# Mutations in a minibinder against an anti-anti-sigma factor

The target, an anti-anti-sigma regulatory factor (an antagonist of an anti-sigma factor), presented a largely helical site where leucine, isoleucine and phenylalanine lay close to several arginines. A binder had to cover nonpolar surface while accommodating these positive charges, which are costly to bury unpaired.

Target sequence: MTKIAYPRVLVETIHGVTIANFADTEILNEEVIGEIDEQLQELIGGLGQADLLLNFREVRLMSSTMLAVLLKFARRVSAAQGRLKLCCIAPDLAQVFKITRFDRIFEIYDEESKALDSF

Starting minibinder, 73 residues: QLKVYKINPKDFKKFVDGEGKPIIDRIFDAYEEDTPDSFEEMIDLLNELFELAAERSSSGGDLEIVARERRRR

Computed backbone of the complex, before any changes:
């Protein structure tokens, strides 16, 4: 297995919450999405039960495949008895979550500070 | 072969499978079933939803989505 650096998912910890910041502006091709999926899976695999915040501040576009990766990750975090929240999703992307009703699956905040306070 | 399409966000609610069930509802069913097979089905349904939305795209839509370029059959 090739070791992968964390260039796509930038991790920090604030008040016991692990924040994963997506570095890519456009999450479209399968290689980028595959690397993100691997990095998210390594993150939760190392943490186990955790409070996780995904920050989309830099993201402007993503494909349906990336939505599936997020749903898979949500199940993985729930299986480890953690909590997953999302924040800083641009209005155009937030509309996709709303019309697909994925906002019923994901707890979404418009600002990182509000998401952090909700844990 | 991915392209950006502008769609009307309400179009997602209109897409149904061959039996008339909304694809969105099938995606949720697959997600709740939570098996390896159901997650693969969910991925396929999400891709189908976005491809159908891309086929329906028009200059009147403002929501940008990314989908595989649709080839004529």
């Amino acid at each position: 297995m090739t070791k992968i650096a964390y260039p796509r998912v930038l991790v920090e910890t604030i008040h016991g919450v692990t924040i994963a910041n997506f570095a890519d502006t456009e999450i479209l091709n399968e290689e980028v999405i595959g690397e993100i999926d691997e990095q998210l899976q390594e993150l939760i695999g190392g943490l186990g039960q955790a409070d996780l915040l995904l920050n989309f501040r830099e993201v402007r576009l993503m494909s349906s495949t990336m939505l599936a990766v997020l749903l898979k990750f949500a199940r993985r975090v729930s299986a480890a008895q953690g909590r997953l929240k999302l924040c800083c999703i641009a209005p155009d992307l937030a509309q996709v979550f709303k019309i697909t009703r994925f906002d019923r699956i994901f707890e979404i905040y418009d600002e990182e500070s509000k998401a952090l306070d909700s844990f | 072969q991915l392209k950006v399409y502008k769609i009307n966000p309400k179009d997602f609610k209109k897409f149904v499978d061959g039996e008339g069930k909304p694809i969105i509802d099938r995606i949720f069913d697959a997600y709740e079933e939570d098996t390896p097979d159901s997650f693969e089905e969910m991925i396929d349904l999400l891709n189908e939803l976005f491809e159908l939305a891309a086929e329906r795209s028009s200059s009147g839509g403002d929501l940008e989505i990314v989908a595989r370029e649709r080839r004529r059959r």

All structures and binding effects described here came from calculation rather than experiment. A script chose the mutations, and each candidate was built on and compared with the baseline, the best design up to that point.

## K13Q/N47D

K13Q/N47D was predicted to stabilize the complex greatly and became the baseline. In the binder's first helix, Lys13 had lacked a persistent contact, whereas Gln13 lay against target Ile99. In the third helix, Asp47 kept the hydrogen bond that Asn47 had made to target Ser64. Binder Asp17 also gained a salt bridge to target Arg101, and binder Phe39 and Ile43 reached target Val69 and Thr65, respectively. Both mutations made the binder more negative, which may have suited this site, but their contributions could not be separated.

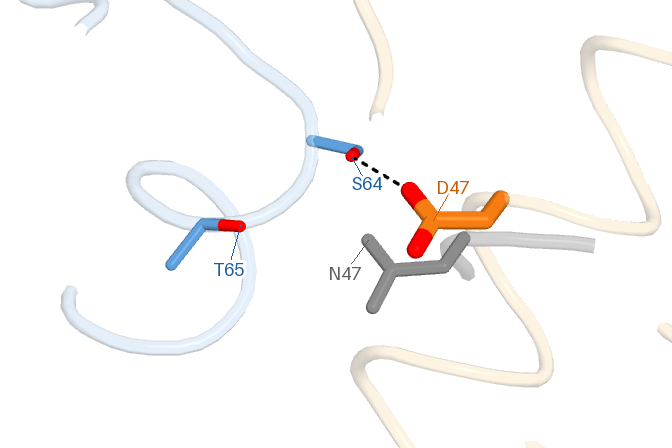
N47D beside target Ser64 and Thr65, with the old side chain in gray, the new one in orange and target residues in blue. Only one of the repeated predictions is pictured each time, with dashes for its possible hydrogen bonds; the text follows the consensus of the predictions, so the two can differ.

## K21E

The calculation favored K21E, which was carried forward. Lys21, in the binder's second helix, had made no lasting contact, but Glu21 formed a salt bridge with target Arg101. Replacing a like charge with an opposite one probably explained the gain. Binder Tyr31 and Asp34 also picked up contacts with target Ala74 and Arg76, respectively.

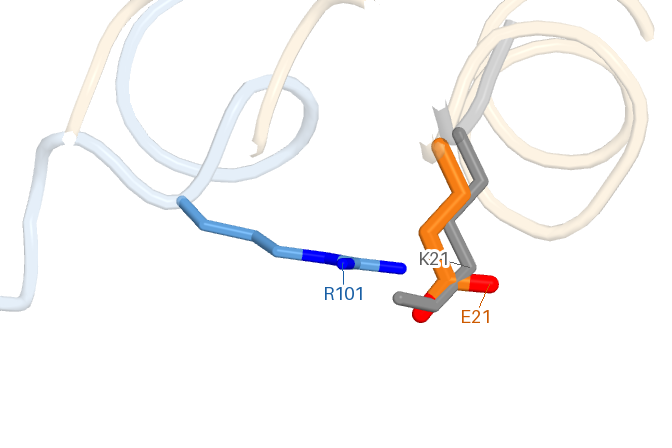
K21E with target Arg101.

## E41I

E41I left predicted stability about the same and was not kept. Neither side chain at this third-helix position engaged the target consistently, so the added nonpolar surface apparently had nothing to cover.

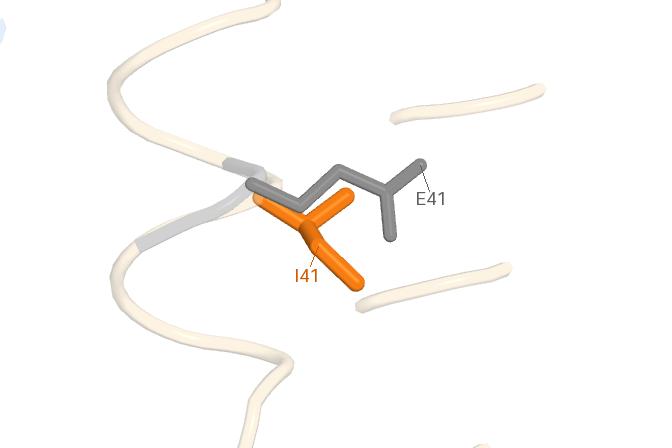
E41I, with no target residue near enough to draw.

## L63P

L63P was predicted to destabilize the complex and was set aside. Leu63, in the binder's second strand, had rested against target Asp92 and Gln95, and proline lost both. Proline also lacks a backbone amide hydrogen and may have distorted the strand.

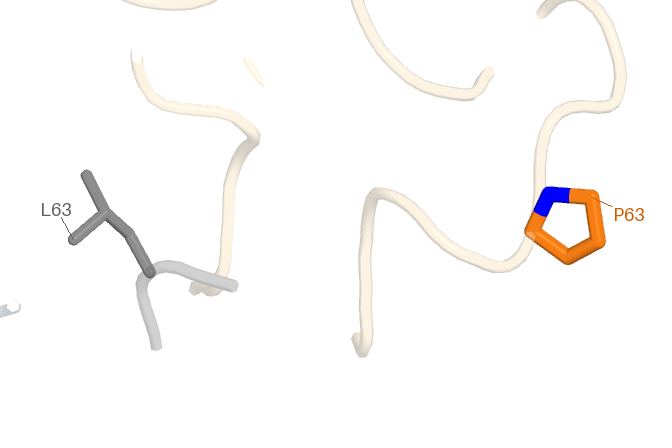
L63P, with the old binder superimposed on the new pose and no target residue near enough to draw.

## A67H

The calculation disfavored A67H, so the baseline stood. Both side chains at this second-strand position only grazed target Ser64. Binder Arg68 gained a salt bridge to target Glu30, but binder Ile43 lost target Thr65 and binder Ile65 lost target Val96. The bulkier ring may have shifted the neighboring packing.

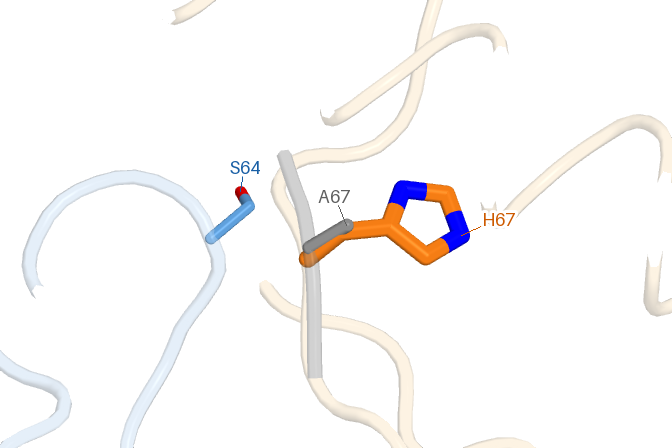
A67H beside target Ser64.

## Q13I/Y31L

With Q13I/Y31L, the complex was predicted to be less stable, and the pair was dropped. Ile13 retained the contact with target Ile99. In the binder's second helix, Tyr31 had spanned target Leu71, Ala74, Arg75 and Ile105, whereas Leu31 reached only Leu71 and Arg75. Losing the broad aromatic ring was a plausible cause, although neither mutation was tried alone.

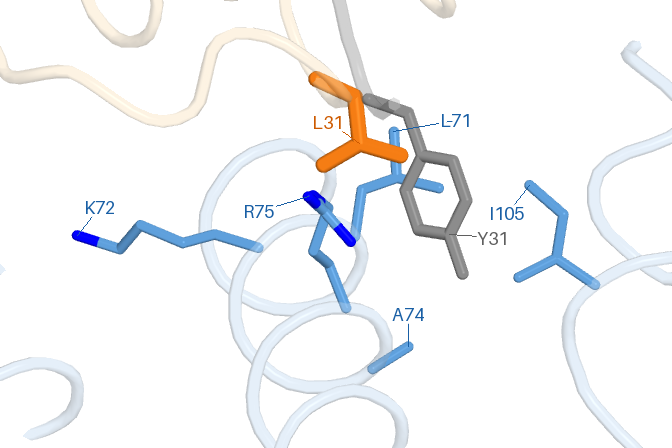
Y31L among target Leu71, Lys72, Ala74, Arg75 and Ile105.

## I43T/I65V

The calculation was indifferent to I43T/I65V, which was not adopted. Thr43, in the binder's third helix, kept target Thr65 but lost Ala68. In the second strand, Val65 only brushed target Val96, which Ile65 had contacted more fully. These contacts seemed to tolerate some trimming.

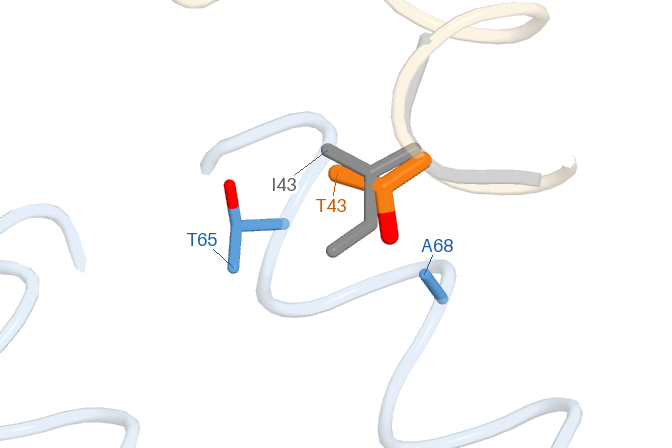
I43T with target Thr65 and Ala68.

## F28Y/V66L

F28Y/V66L was strongly disfavored by the calculation and discarded. Binder Phe28, in the second helix, had nestled against target Arg101, Phe102 and Ile105. Tyr28 hydrogen-bonded to the Arg101 backbone but kept only Ile105 as a packing partner. In the second strand, Leu66 preserved the backbone hydrogen bond to target Ser64 and the contacts with target Leu28 and Ser63, but lost Leu61. Either enlargement could have spoiled a close fit.

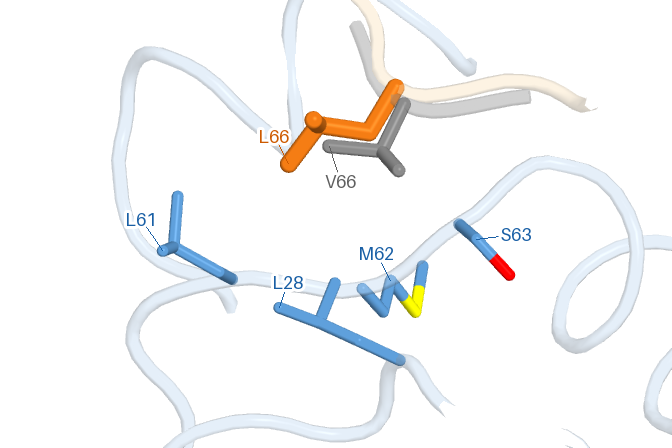
V66L with target Leu28, Leu61, Met62 and Ser63.

## L2Y

L2Y had little effect on predicted stability and was not retained. In the binder's first strand, tyrosine lay against target Leu28 as leucine had, suggesting that either nonpolar surface served.

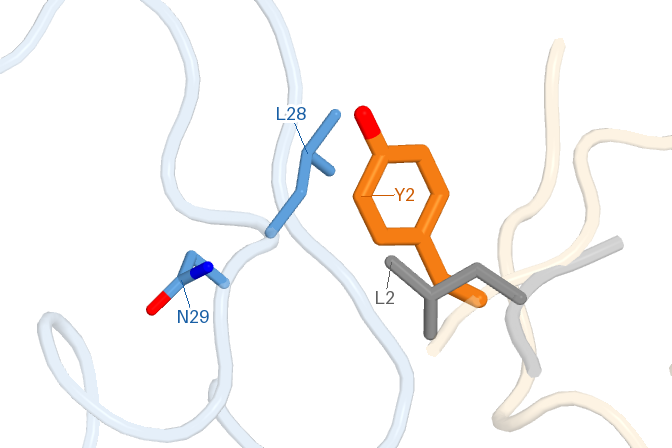
L2Y beside target Leu28 and Asn29.

## D17E/R68I

D17E/R68I was predicted to destabilize the complex sharply and was rejected. Glu17, in the binder's first helix, lost the salt bridge that Asp17 had made to target Arg101, despite carrying the same charge. In the second strand, Arg68 had skimmed target Glu30, Ser64 and Thr65, while Ile68 skimmed only Ser64. Binder Glu32 also lost its salt bridge to target Arg75. Poorer charge pairing may have contributed, but neither mutation was isolated.

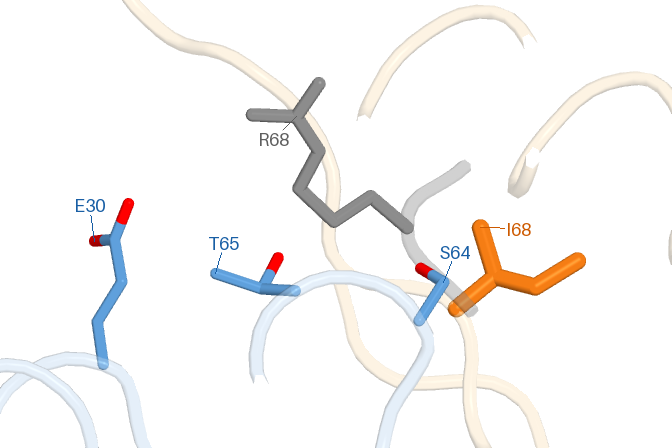
R68I near target Glu30, Ser64 and Thr65.

## P9V

P9V was essentially neutral in the calculation, and the baseline remained. Both residues at this first-helix position made only glancing contact with target Gln95 and Ile99, so little was apparently at stake.

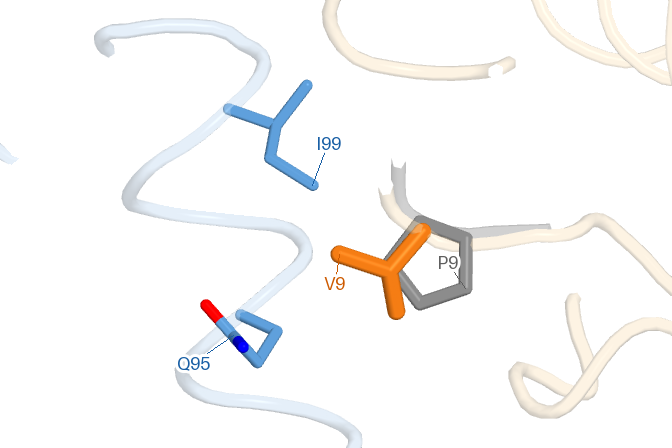
P9V near target Gln95 and Ile99.

## L49N

The calculation strongly disfavored L49N, which yielded no reliable binding arrangement and was dropped. Leu49, in the binder's third helix, had only brushed target Thr100, too little to explain the result. It may have supported the binder's own hydrophobic core, where polar asparagine would fit poorly.

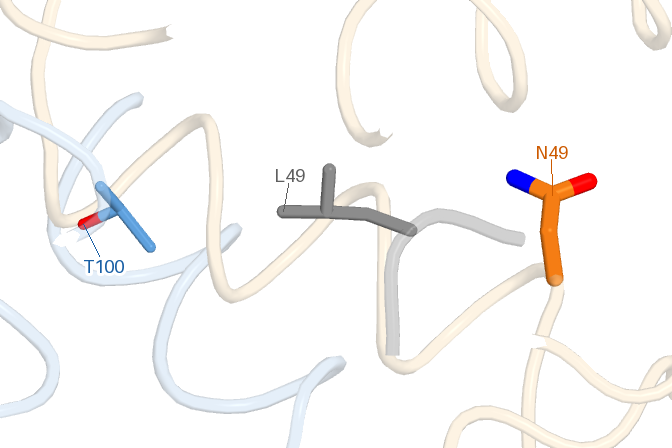
L49N near target Thr100, with the variant superimposed on the earlier design's pose.

## I27K/F28Q

A large destabilization was predicted for I27K/F28Q, and it was discarded. The binder could no longer be placed on the target with confidence. Its second-helix residues Ile27 and Phe28 had both covered target Phe102, with Phe28 also reaching Arg101 and Ile105. Charged and polar replacements probably matched this nonpolar patch poorly, although their separate effects were unknown.

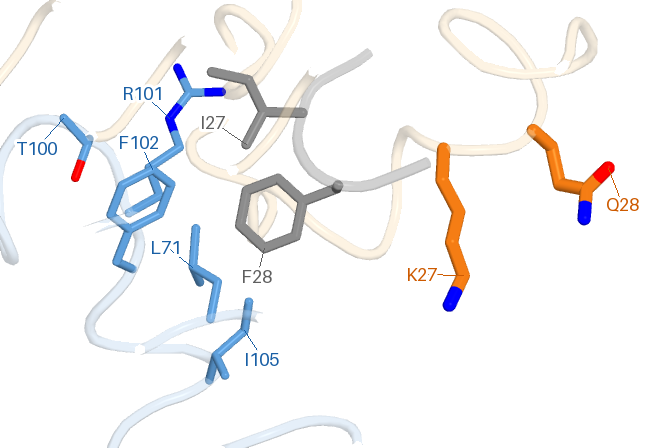
I27K/F28Q with target Leu71, Thr100, Arg101, Phe102 and Ile105, with the variant superimposed on the earlier design's pose.

## V16L/E21P

V16L/E21P was heavily disfavored by the calculation and went no further. Val16, in the binder's first helix, had sat against target Ile99, whereas Leu16 only grazed Ile99 and Arg101. Pro21 removed the salt bridge to Arg101 and may have strained the second helix. Binder Gln13 also lost target Ile99, so both packing and charge pairing may have suffered.

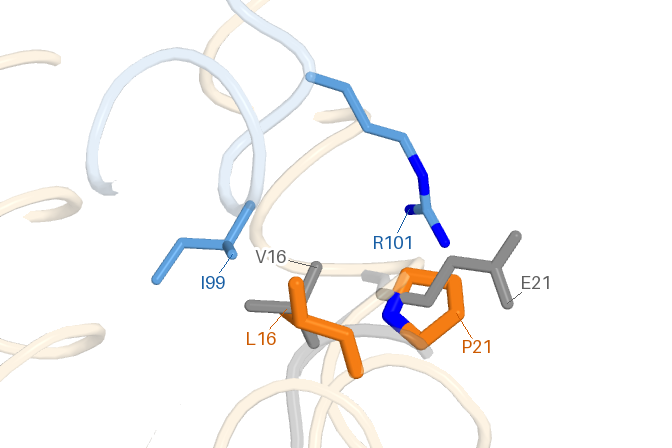
V16L/E21P with target Ile99 and Arg101.

## L46K/L63V

L46K/L63V was predicted to leave the complex much less stable and was not kept. From the binder's third helix, Leu46 had contacted target Ser64, Leu67, Ala68 and Phe102. Lys46 kept only Ser64 and added a hydrogen bond to target Thr65. Binder Val63 retained target Gln95 but lost Asp92. A charge in place of a central leucine was a likely cause, though the pairing prevented firm attribution.

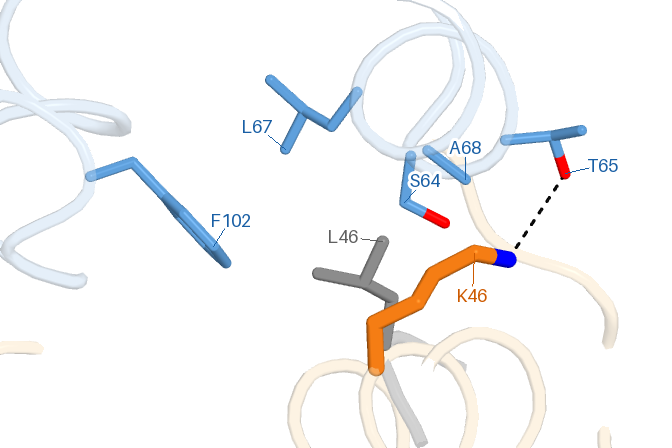
L46K among target Ser64, Thr65, Leu67, Ala68 and Phe102.

## E32Q

The calculation scarcely distinguished E32Q from the baseline, which stayed in place. Gln32, in the binder's second helix, lost the salt bridge to target Arg75 but kept the backbone hydrogen bond to it. This ion pair apparently added little, perhaps because it was exposed to water.

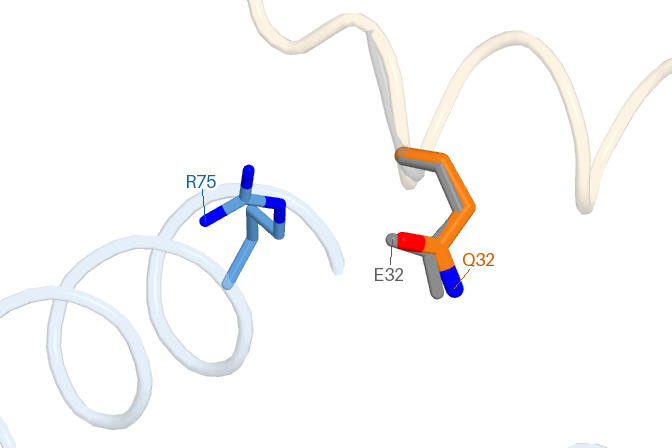
E32Q with target Arg75.

## V16K/D34E

V16K/D34E was predicted to destabilize the complex substantially and was rejected. Binder Lys16 gave up target Ile99 and brought a positive charge against Arg101, which lost its salt bridge to binder Asp17. In a binder loop, Glu34 paired with target Arg75, whereas Asp34 had paired with Arg76. Repulsion at Arg101 offered a plausible explanation, but neither mutation was tested separately.

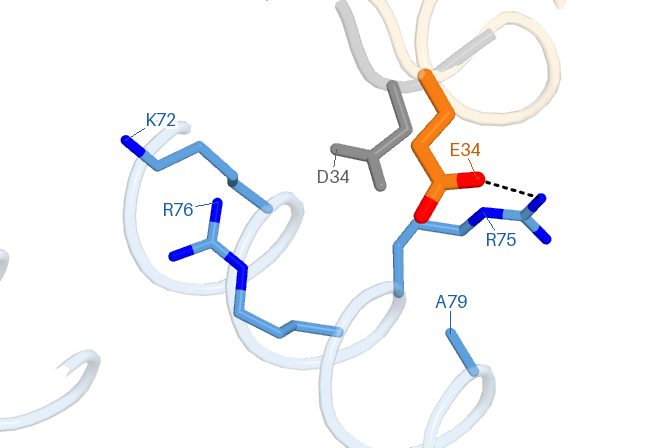
D34E near target Lys72, Arg75, Arg76 and Ala79.

## T35S

T35S made no appreciable difference to predicted stability and was not adopted. Neither residue at this binder loop position held a contact with the target, consistent with a dispensable methyl group.

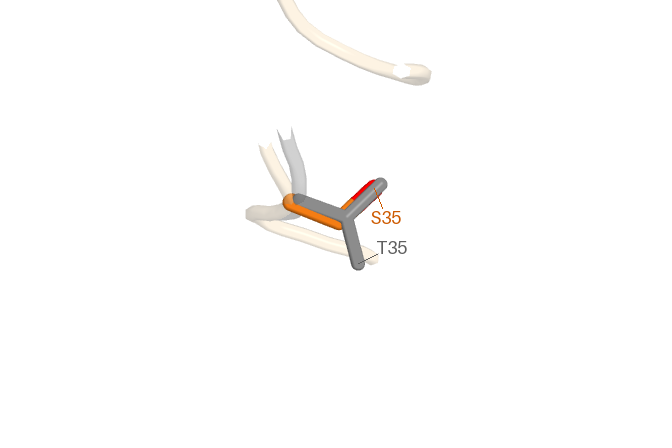
T35S, with no target residue near enough to draw.

## M42E

Predicted stability was about unchanged by M42E, so the baseline was retained. Met42, in the binder's third helix, had touched target Ala68 and Leu71. Glu42 kept Leu71 and formed a salt bridge with Arg75, which gained binder Asp34 as a partner but lost Glu32. The gains and losses may have canceled.

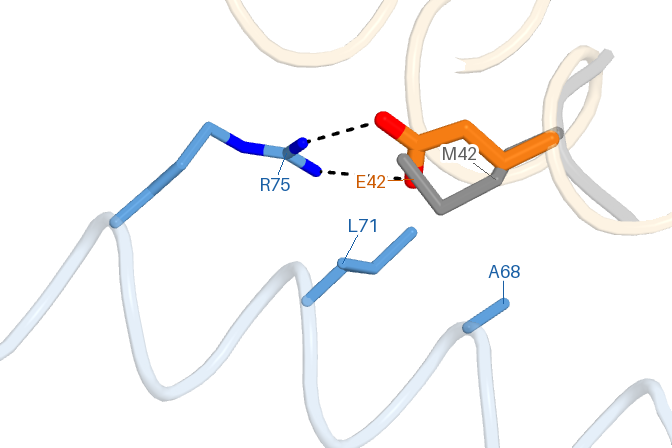
M42E with target Ala68, Leu71 and Arg75.

## Final design

The best design overall carried K13Q/K21E/N47D. It was predicted to form a much more stable complex than the starting design, with a confidently modelled interface.

Final sequence: QLKVYKINPKDFQKFVDGEGEPIIDRIFDAYEEDTPDSFEEMIDLLDELFELAAERSSSGGDLEIVARERRRR

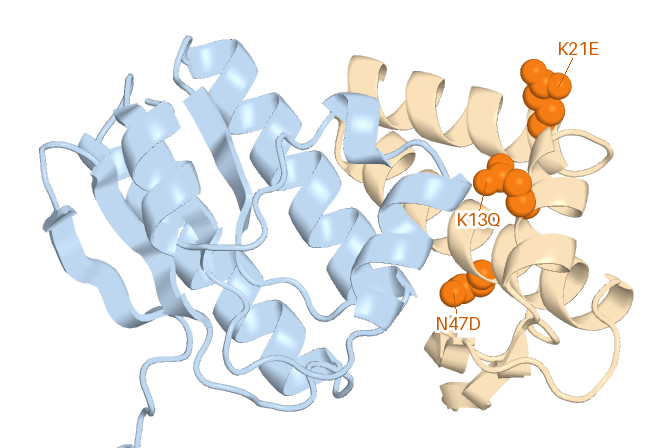
The final complex, with the target in pale blue, the binder in pale orange and side chains that differ from the start as orange spheres.

## What the predictions favor at this site

The predictions favored a closely fitted nonpolar center. Binder Ile27, Phe28 and Leu46 covered target Phe102 and its surroundings, and aromatic Tyr31 spanned target Leu71 to Ile105. Compact valines at binder positions 16 and 66 met target Ile99 and Leu61, respectively. Candidates that altered these residues were disfavored, although that evidence came from paired mutations. Single mutations supported keeping Leu49, Leu63 and the small Ala67 in the binder.

Around this center, the calculation favored acidic residues facing target Arg101, with Glu21 the clearest case and Asp17 sharing the role. Binder Gln13 against target Ile99 and Asp47 at target Ser64 were favored as a pair. Salt bridges to target Arg75 seemed interchangeable, and binder positions 2, 9, 35 and 41 tolerated the replacements tried. The predictions argued against positive charge near target Arg101, polar residues in the nonpolar center, proline in the binder's second strand and added bulk where small side chains already fitted.